Fitting a minibinder to glutathione S-transferase Mu 3

This site on glutathione S-transferase Mu 3 mixes greasy and aromatic side chains with charged groups and exposed loop backbone. A binder has to cover the nonpolar patches while finding partners for the polar groups it takes out of water.

Target sequence: MSCESSMVLGYWDIRGLAHAIRLLLEFTDTSYEEKRYTCGEAPDYDRSQWLDVKFKLDLDFPNLPYLLDGKNKITQSNAILRYIARKHNMCGETEEEKIRVDIIENQVMDFRTQLIRLCYSSDHEKLKPQYLEELPGQLKQFSMFLGKFSWFAGEKLTFVDFLTYDILDQNRIFDPKCLDEFPNLKAFMCRFEALEKIAAYLQSDQFCKMPINNKMAQWGNKPVC

Starting minibinder, 63 residues: SSSDSLLERVARRARRSSSSGSSSEEAVIAELVEFLKDMLGSDYSQEVLRDIVRDSMRKLRRR

Folding the sequences together gives this model.
Amino acid sequence: MSCESSMVLGYWDIRGLAHAIRLLLEFTDTSYEEKRYTCGEAPDYDRSQWLDVKFKLDLDFPNLPYLLDGKNKITQSNAILRYIARKHNMCGETEEEKIRVDIIENQVMDFRTQLIRLCYSSDHEKLKPQYLEELPGQLKQFSMFLGKFSWFAGEKLTFVDFLTYDILDQNRIFDPKCLDEFPNLKAFMCRFEALEKIAAYLQSDQFCKMPINNKMAQWGNKPVC
Amino acid sequence: SSSDSLLERVARRARRSSSSGSSSEEAVIAELVEFLKDMLGSDYSQEVLRDIVRDSMRKLRRR
């Protein structure tokens, strides 16, 4: 029996909340398997593939994504990220680094939430102009927070760089010119993509750039979006 | 338009089975929130999910 030698990540067969987790698992050279669920087509978007197992996995607060690591069964994507990052000293070491980790983790979630609301709302077209109008101001705040640091917590790479990379990349896909006026954010994206393990993963068959969102979304729900 | 079809079906069902309009709307919101909770994943608050549903219902009411 060797189930303790490999973690299991369960999620939809999309990028979603799992992209940062997959990037972190690859960066840390962690052995893992994936259970990828798919929903049915419109109009029902049948969830039975997930629902048939949801309550049989012995999860606290059952939902996706989940991580299984021997006896440890973790839900909440940020909890999963911290779990992995703790094993690799990627949660910040100094008080200053920990404060920055905590600030940016919450700010990234707020920023991601704004895009999710736009992407999953049936009123997408009405909401989109305001999102695009506010986007430069949002990005300016991340640019100012990064400042001259290489990483968002400061000198060292932490799990929040994976979260921030993912949401910046989603916005870059959404509005391809959005980073043009923020040289340090562009440099951060390049620096992250140049990490050896990340570069290898981005070129691999396991990498999934699209779809970003699930089938019922108004944007990012298709392989070529 | 695909998500519009699901929203419409749920809203229609809730209106038929509810004894009051506000109870019917809350039933529709609750059902769609649970659907979105599964589809989006665990990290989004109930408030965020409710906002998405309310935005979508606002569109349906403009018809």
């Amino acid at each position: 029996m060797s189930c303790e030698s490999s973690m299991v990540l369960g999620y939809w067969d999309i990028r979603g909340l799992a992209h940062a987790i997959r990037l972190l698992l690859e960066f840390t050279d962690t052995s893992y398997e994936e259970k990828r669920y798919t929903c049915g087509e419109a109009p029902d978007y049948d969830r039975s593939q997930w629902l048939d197992v949801k309550f049989k996995l012995d999860l606290d607060f059952p939902n996706l994504p989940y991580l299984l690591d021997g006896k440890n069964k973790i839900t909440q994507s940020n909890a999963i990220l911290r779990y992995i990052a703790r094993k690799h000293n990627m949660c910040g070491e100094t008080e200053e680094e920990k404060i920055r980790v905590d600030i940016i983790e919450n700010q990234v979630m707020d920023f991601r939430t704004q895009l999710i609301r736009l992407c999953y709302s049936s009123d997408h077209e009405k909401l989109k102009p305001q999102y695009l109008e506010e986007l430069p101001g949002q990005l300016k705040q991340f640019s100012m927070f990064l400042g001259k640091f290489s990483w968002f917590a400061g000198e060292k790479l932490t799990f929040v760089d994976f979260l921030t990379y993912d949401i910046l990349d989603q916005n870059r896909i959404f509005d391809p010119k959005c980073l043009d006026e923020f040289p340090n954010l562009k440099a951060f994206m390049c620096r992250f993509e140049a990490l050896e393990k990340i570069a290898a993963y981005l070129q691999s068959d396991q990498f999934c750039k699209m779809p970003i969102n699930n089938k019922m979304a108004q944007w990012g729900n298709k392989p070529v979006c | 338009s695909s998500s519009d079809s699901l929203l419409e079906r749920v809203a229609r069902r809730a209106r038929r089975s509810s004894s009051s309009g506000s109870s019917s709307e809350e039933a529709v919101i609750a059902e769609l929130v649970e659907f979105l909770k599964d589809m989006l994943g665990s990290d989004y608050s109930q408030e965020v999910l409710r906002d998405i549903v309310r935005d979508s219902m606002r569109k349906l009411r403009r018809r």

Every structure and outcome here comes from computation, and none has been measured. In the starting model, the binder's second helix lies against target W12 and R47, the following loop reaches target L17 and S77, and the third helix runs past target R117. Each variant is built on the template, meaning the best design so far, and compared with it. Mutations always refer to the binder and carry forward only when a variant becomes the template.

Is the D51P and R62F variant predicted to bind more strongly?

Prediction: No, it appears weaker. Both third-helix residues lose salt bridges, D51 to target R117 and R62 to target D123, although binder R58 picks up the latter. P51 still rests against target R117 but may strain the helix, and F62 finds no lasting partner.

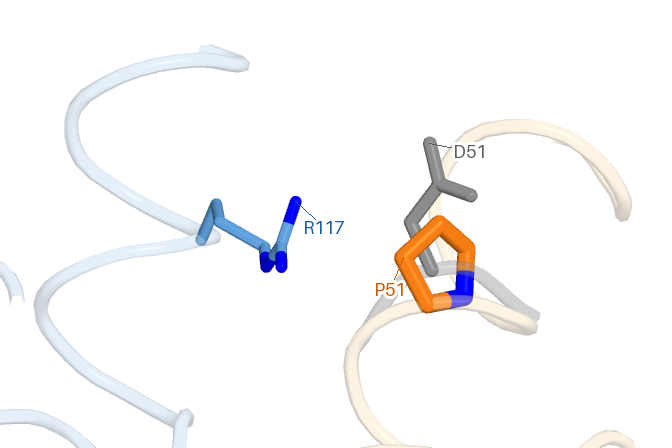
D51P beside target R117, with the old side chain gray, the new one orange and target residues blue. The close-ups each come from a single predicted structure, whose polar contacts are dashed; the text follows the consensus of the predictions, so the two can differ.

Consider S2Y with M39L. Does the pair raise, lower or preserve binding?

Prediction: It lowers binding. In the second helix, L39 keeps methionine's contacts with target W12, C39 and M216 but loses target R47, perhaps because branched leucine has less reach. Position 2 only grazes the target in either form.

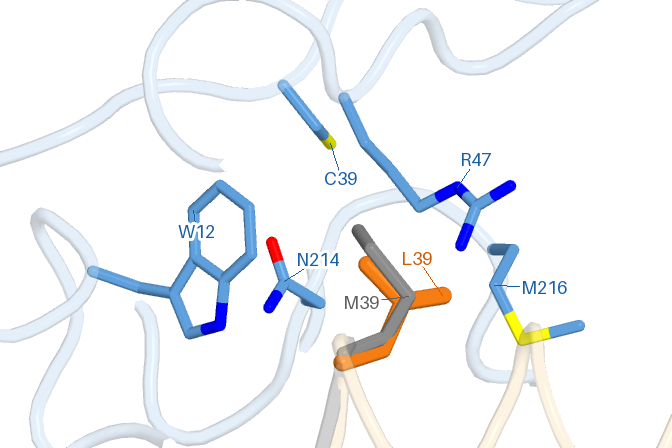
M39L among target W12, C39, R47, N214 and M216.

Do L6P, L40I, D43E and I52L make the binder stick better?

Prediction: Yes, binding improves, and this becomes the template. P6, in the first helix, settles against target Y45 and M216, where leucine only brushed Y45. The longer E43 keeps the loop's hydrogen bonds to target S77 and reaches target Q76 and M109. L52 adds target S121 to R117 and Y120, while I40 keeps target Y120 but loses I116. Broader packing may explain the gain, though no single mutation can take the credit.

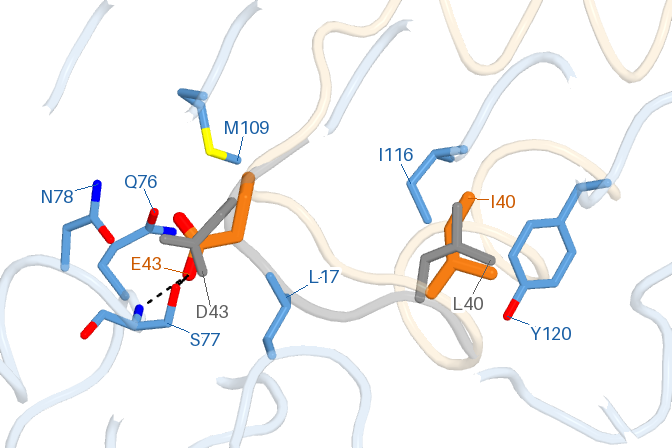
D43E and L40I with target L17, Q76, S77, M109, I116 and Y120.

Is a variant with E34Y, L52Y, S56T and R58L expected to bind more strongly?

Prediction: No, it appears far weaker. Y52 hydrogen bonds to target R117 but gives up leucine's packing against target Y120 and S121, and T56 loses the hydrogen bond to target S122. A new bond from Y34 to target K54 apparently cannot compensate. Position 58 has no steady contact either way.

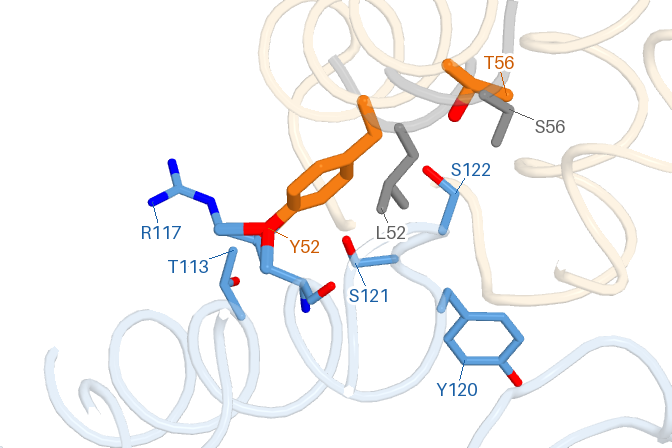
L52Y and S56T near target R117, Y120, S121 and S122.

Take S5T with L7H. Does binding rise, fall or hold?

Prediction: It falls. S5, just before the first helix, hydrogen bonds to target S122, whereas T5 merely skims target P43. H7 loses leucine's light contacts, and binder P6, E8 and V10 each lose packing, suggesting that this whole end shifts.

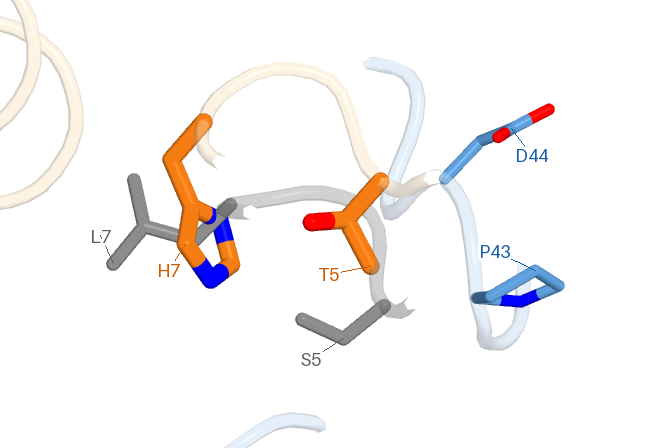
S5T and L7H near target P43 and D44, with the old binder laid onto the new pose.

Would V10W, R13I, M39N and L52W give a better grip?

Prediction: No, binding is much worse, and the binder cannot be placed reliably. In the template, V10 touches target Y45, R13 pairs with target D44, and M39 and L52 lie against target W12 and Y120 respectively. Changing size or polarity at all these sites may be too disruptive, but there are no dependable new contacts to show how.

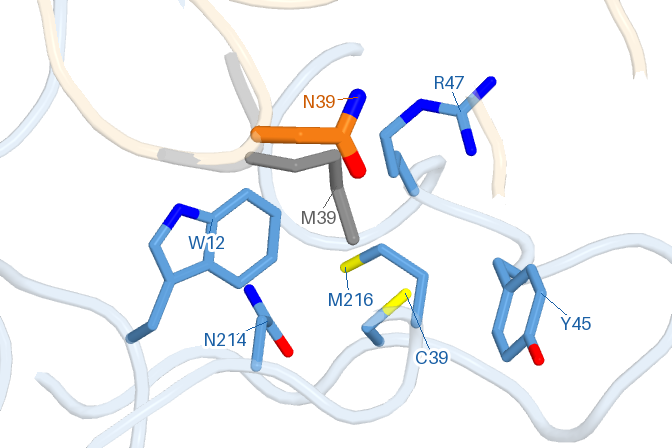
M39N with target W12, C39, R47, N214 and M216.

Is the M39S and V48A variant predicted to bind more tightly?

Prediction: No, it looks far weaker. S39 makes backbone hydrogen bonds but no longer packs against target W12, C39 or R47. In the third helix, A48 hardly reaches target T113 and R117, where valine rested. Both smaller side chains probably leave space unfilled.

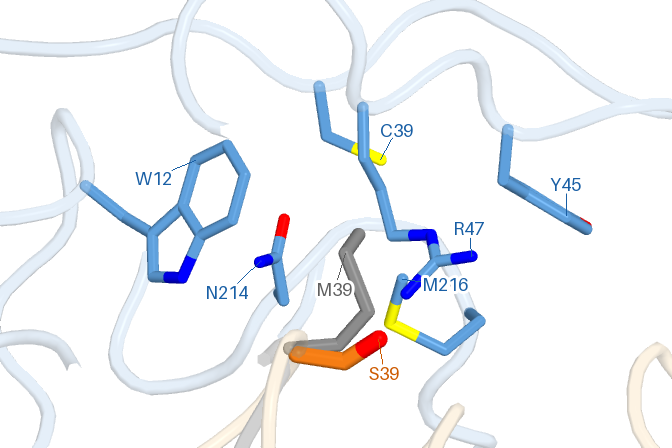
M39S with target W12, C39, R47, N214 and M216.

Consider P6R with L52M. Is binding raised, lowered or preserved?

Prediction: It is lowered sharply. R6 keeps proline's packing partners and adds hydrogen bonds to target Y45, K215 and A217. However, M52 loses target Y120 and S121, and binder S5 loses its bond to target S122. Those losses, or the greater flexibility of both new residues, may outweigh the added bonds.

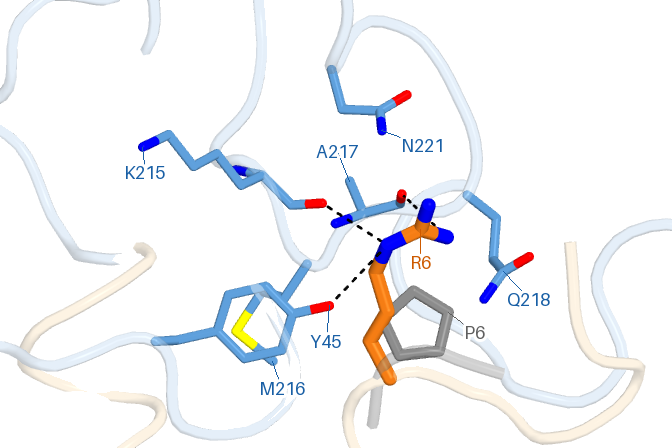
P6R beside target Y45, K215, M216 and A217.

Do E43Y and D51H help the binder stick?

Prediction: No, binding gets worse. Y43 still lies against target L17 and M109 but loses the hydrogen bonds to target S77. H51 replaces a salt bridge to target R117 with a glancing touch. Each carboxylate seems to supply a polar pairing that the ring does not reproduce.

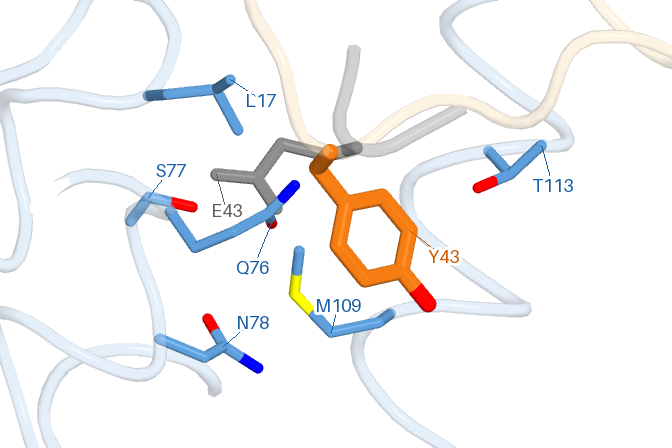
E43Y among target L17, Q76, S77 and M109.

Is the R13W and F35D variant expected to bind more strongly?

Prediction: No, it appears much weaker. W13 forfeits the first helix's salt bridge to target D44 and finds nothing in its place. In the second helix, D35 gains a salt bridge to target R47 but loses phenylalanine's packing against target Y45 and M216, a patch that probably prefers a ring to a charge.

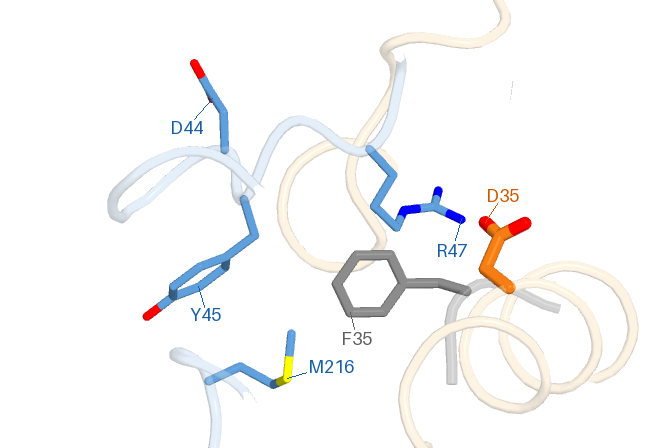
F35D near target D44, Y45, R47 and M216.

Take S42Y, V48Q, D51Q and R58E together. Do they raise, lower or preserve binding?

Prediction: They lower it. In the loop, Y42 trades serine's hydrogen bonds to target N63 and Q76 for packing against target F61 and N63. Q48 and Q51 both let go of target R117, and position 58 remains unengaged. The lost polar pairings are a plausible cause.

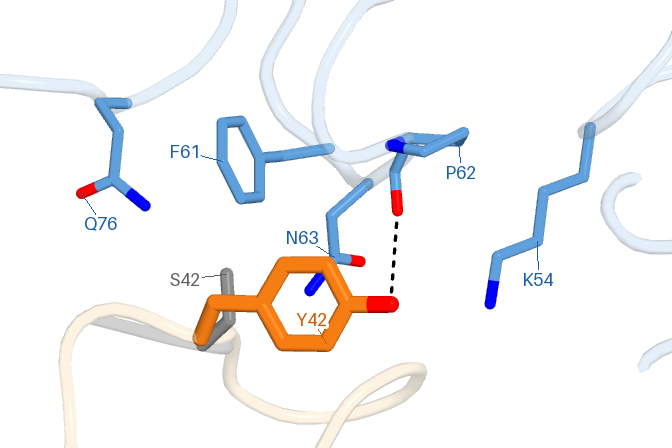
S42Y with target F61, N63 and Q76.

Do L7W and E43D make the binder hold on better?

Prediction: No, they weaken binding. W7 packs against target S122 and M216, which leucine only grazed, but binder S5 loses its hold on that same serine. D43 keeps the bonds to target S77 yet falls short of target M109. Either crowding by tryptophan or the shorter acid could be responsible.

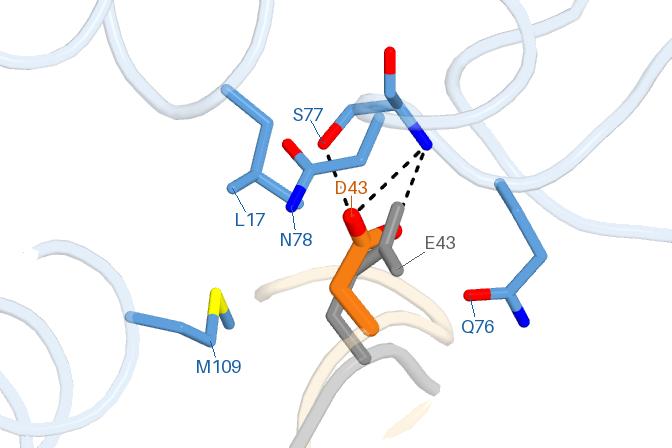
E43D among target L17, Q76, S77 and M109.

Is a variant with S5I, P6I, E34I and L52W predicted to bind more strongly?

Prediction: No, it appears far weaker. I5 has no hydroxyl for target S122 and moves to target P43, I6 loses target M216, and binder R13 loses its salt bridge. W52 gains target I116 but leaves Y120 and S121, while position 34 stays marginal. Both the first and third helices seem to sit less well.

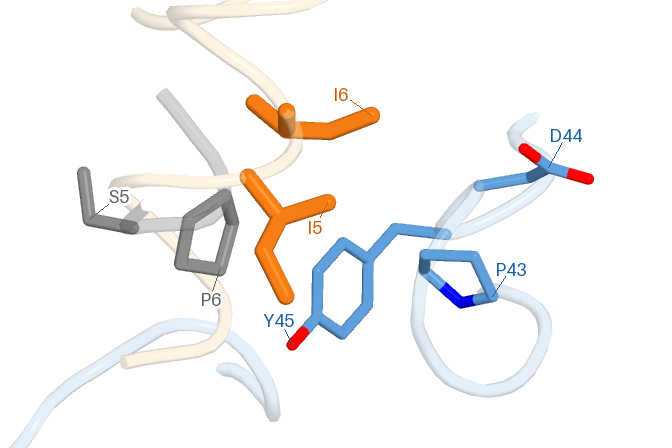
P6I and S5I near target P43, D44 and Y45, with the old binder laid onto the new pose.

Consider E8S with Y44T. Does binding rise, fall or hold?

Prediction: It falls. The binder's Y44 spreads from the loop across target L17, M109, T113 and I116, whereas T44 only brushes I116. S8 still engages target S122, now by a hydrogen bond, so uncovering the largely nonpolar patch is the likelier cost.

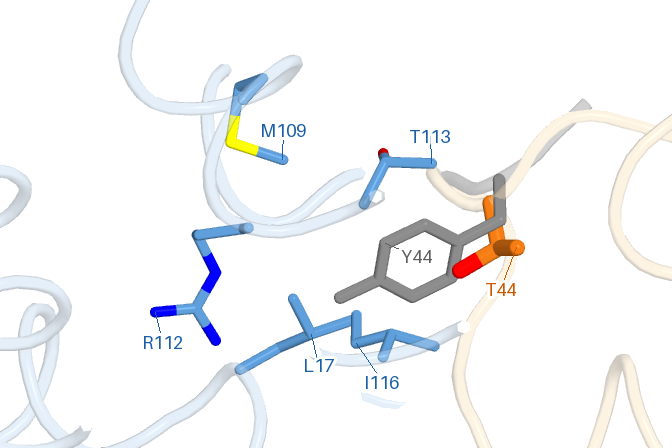
Y44T facing target L17, M109, T113 and I116.

Do F35Y and D55E make the binder stick better?

Prediction: Yes, binding improves, and this becomes the template. Y35 stays against target R47 and exchanges packing on target Y45 and M216 for a hydrogen bond to the Y45 backbone. In the third helix, E55 bonds to target S121 and the backbone of S122, though it remains near the like charge of target D123. The added hydroxyl and longer reach may both help, as may a new bond from binder D38 to target W50.

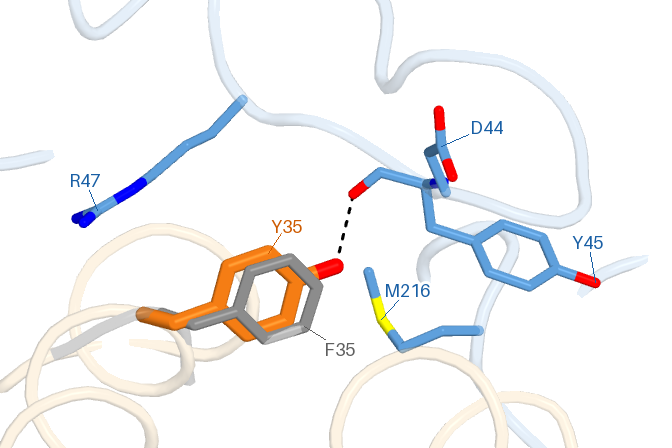
F35Y beside target D44, Y45, R47 and M216.

Is a variant with I40V, E43Q, Y44W and E55Q expected to bind more tightly?

Prediction: No, it appears weaker. Q43 keeps the bonds to target S77 and W44 adds target R112, but the smaller V40 loses target I116 and Q55 loses the bond to target S122. Binder S42 also swaps its bonds to target N63 and Q76 for one to L64, suggesting that the loop resettles.

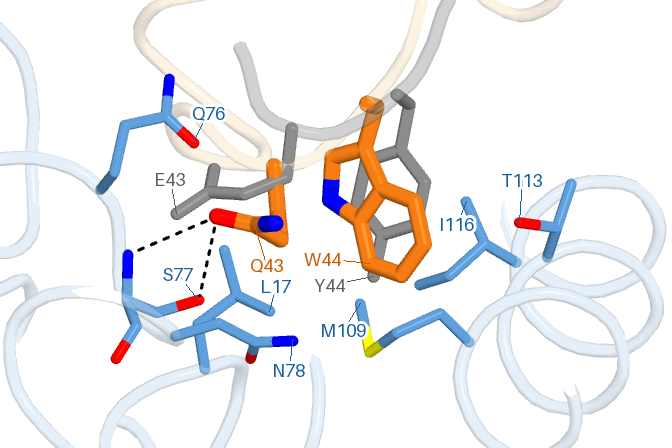
E43Q and Y44W among target L17, S77, N78, M109, T113 and I116.

Take D38G with L52K. Does the pair raise, lower or preserve binding?

Prediction: It lowers binding greatly, and no trustworthy bound structure emerges. In the template, D38 forms salt bridges with target R47 and K54 and a hydrogen bond with target W50. Glycine removes that side chain and may loosen the second helix, while K52 would bring a positive charge toward target R117. Their effects cannot be separated.

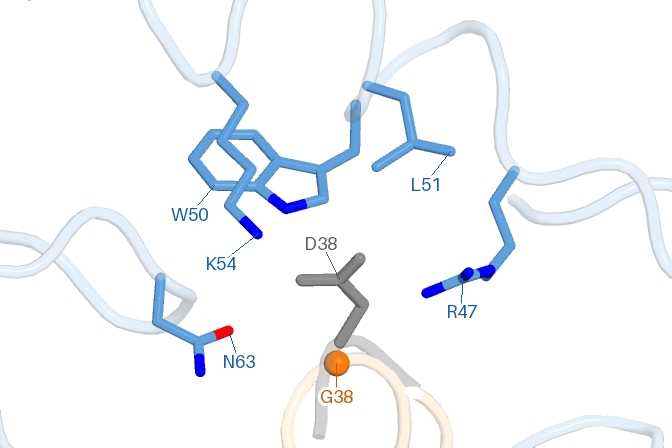
D38G with target R47, W50 and K54.

Would R9K, V10A, R15M and K59N improve the grip?

Prediction: No, binding stays roughly where it was, and the template is kept. K9 rests against target P43, A10 still touches target Y45, and position 15 stays out of contact. N59 replaces a salt bridge to target D123 with a hydrogen bond. These modest exchanges may be harmless or may cancel out.

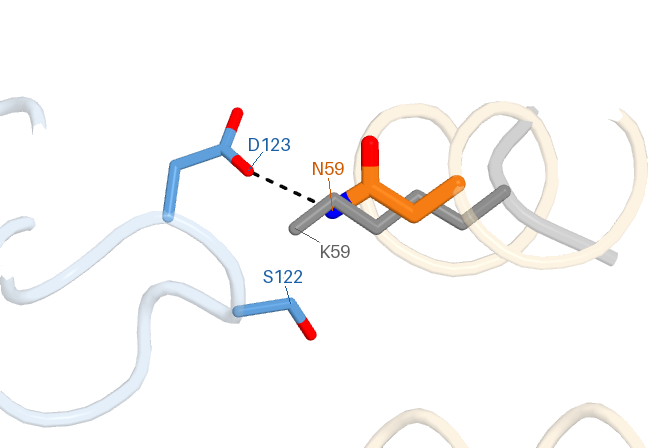
K59N beside target S122 and D123.

The best design overall carries L6P, F35Y, L40I, D43E, I52L and D55E. Its interface is confidently modelled, and it is predicted to bind better than the starting design.

Final sequence: SSSDSPLERVARRARRSSSSGSSSEEAVIAELVEYLKDMIGSEYSQEVLRDLVRESMRKLRRR

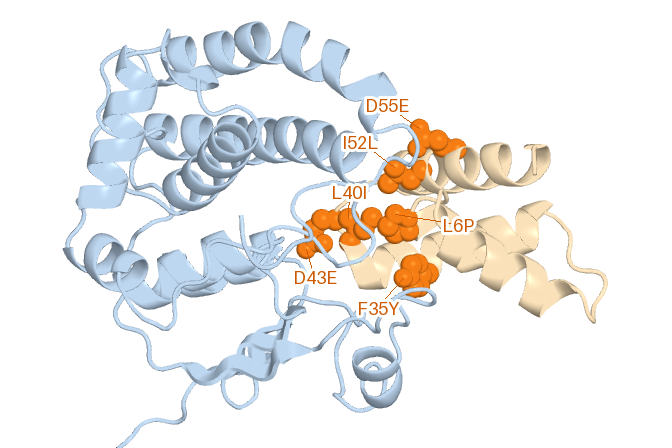
The final complex, with the target pale blue, the binder pale orange and side chains that differ from the start as orange spheres.

Because every variant combines mutations, the preferences at single positions are inferences. In the binder's second helix, the predictions favor an aromatic ring at 35, ideally a tyrosine that can bond to the backbone of target Y45. They also favor an acid at 38 for target R47 and K54, and a long nonpolar methionine at 39 against target W12 and M216. The following loop does best with a small hydrogen-bonding serine at 42, glutamate at 43 for target S77, and a ring at 44 to cover target L17, M109 and I116.

In the third helix, the predictions favor valine at 48 and an acid at 51 beside target R117, leucine at 52 against target Y120 and S121, and glutamate at 55 reaching target S121 and S122. At the other end of the binder, S5, P6 and R13 appear to hold the first helix in place. The models argue against shrinking the nonpolar anchors, removing paired acids, or putting an aromatic, flexible or charged side chain at 52, even when the variant gains a new hydrogen bond.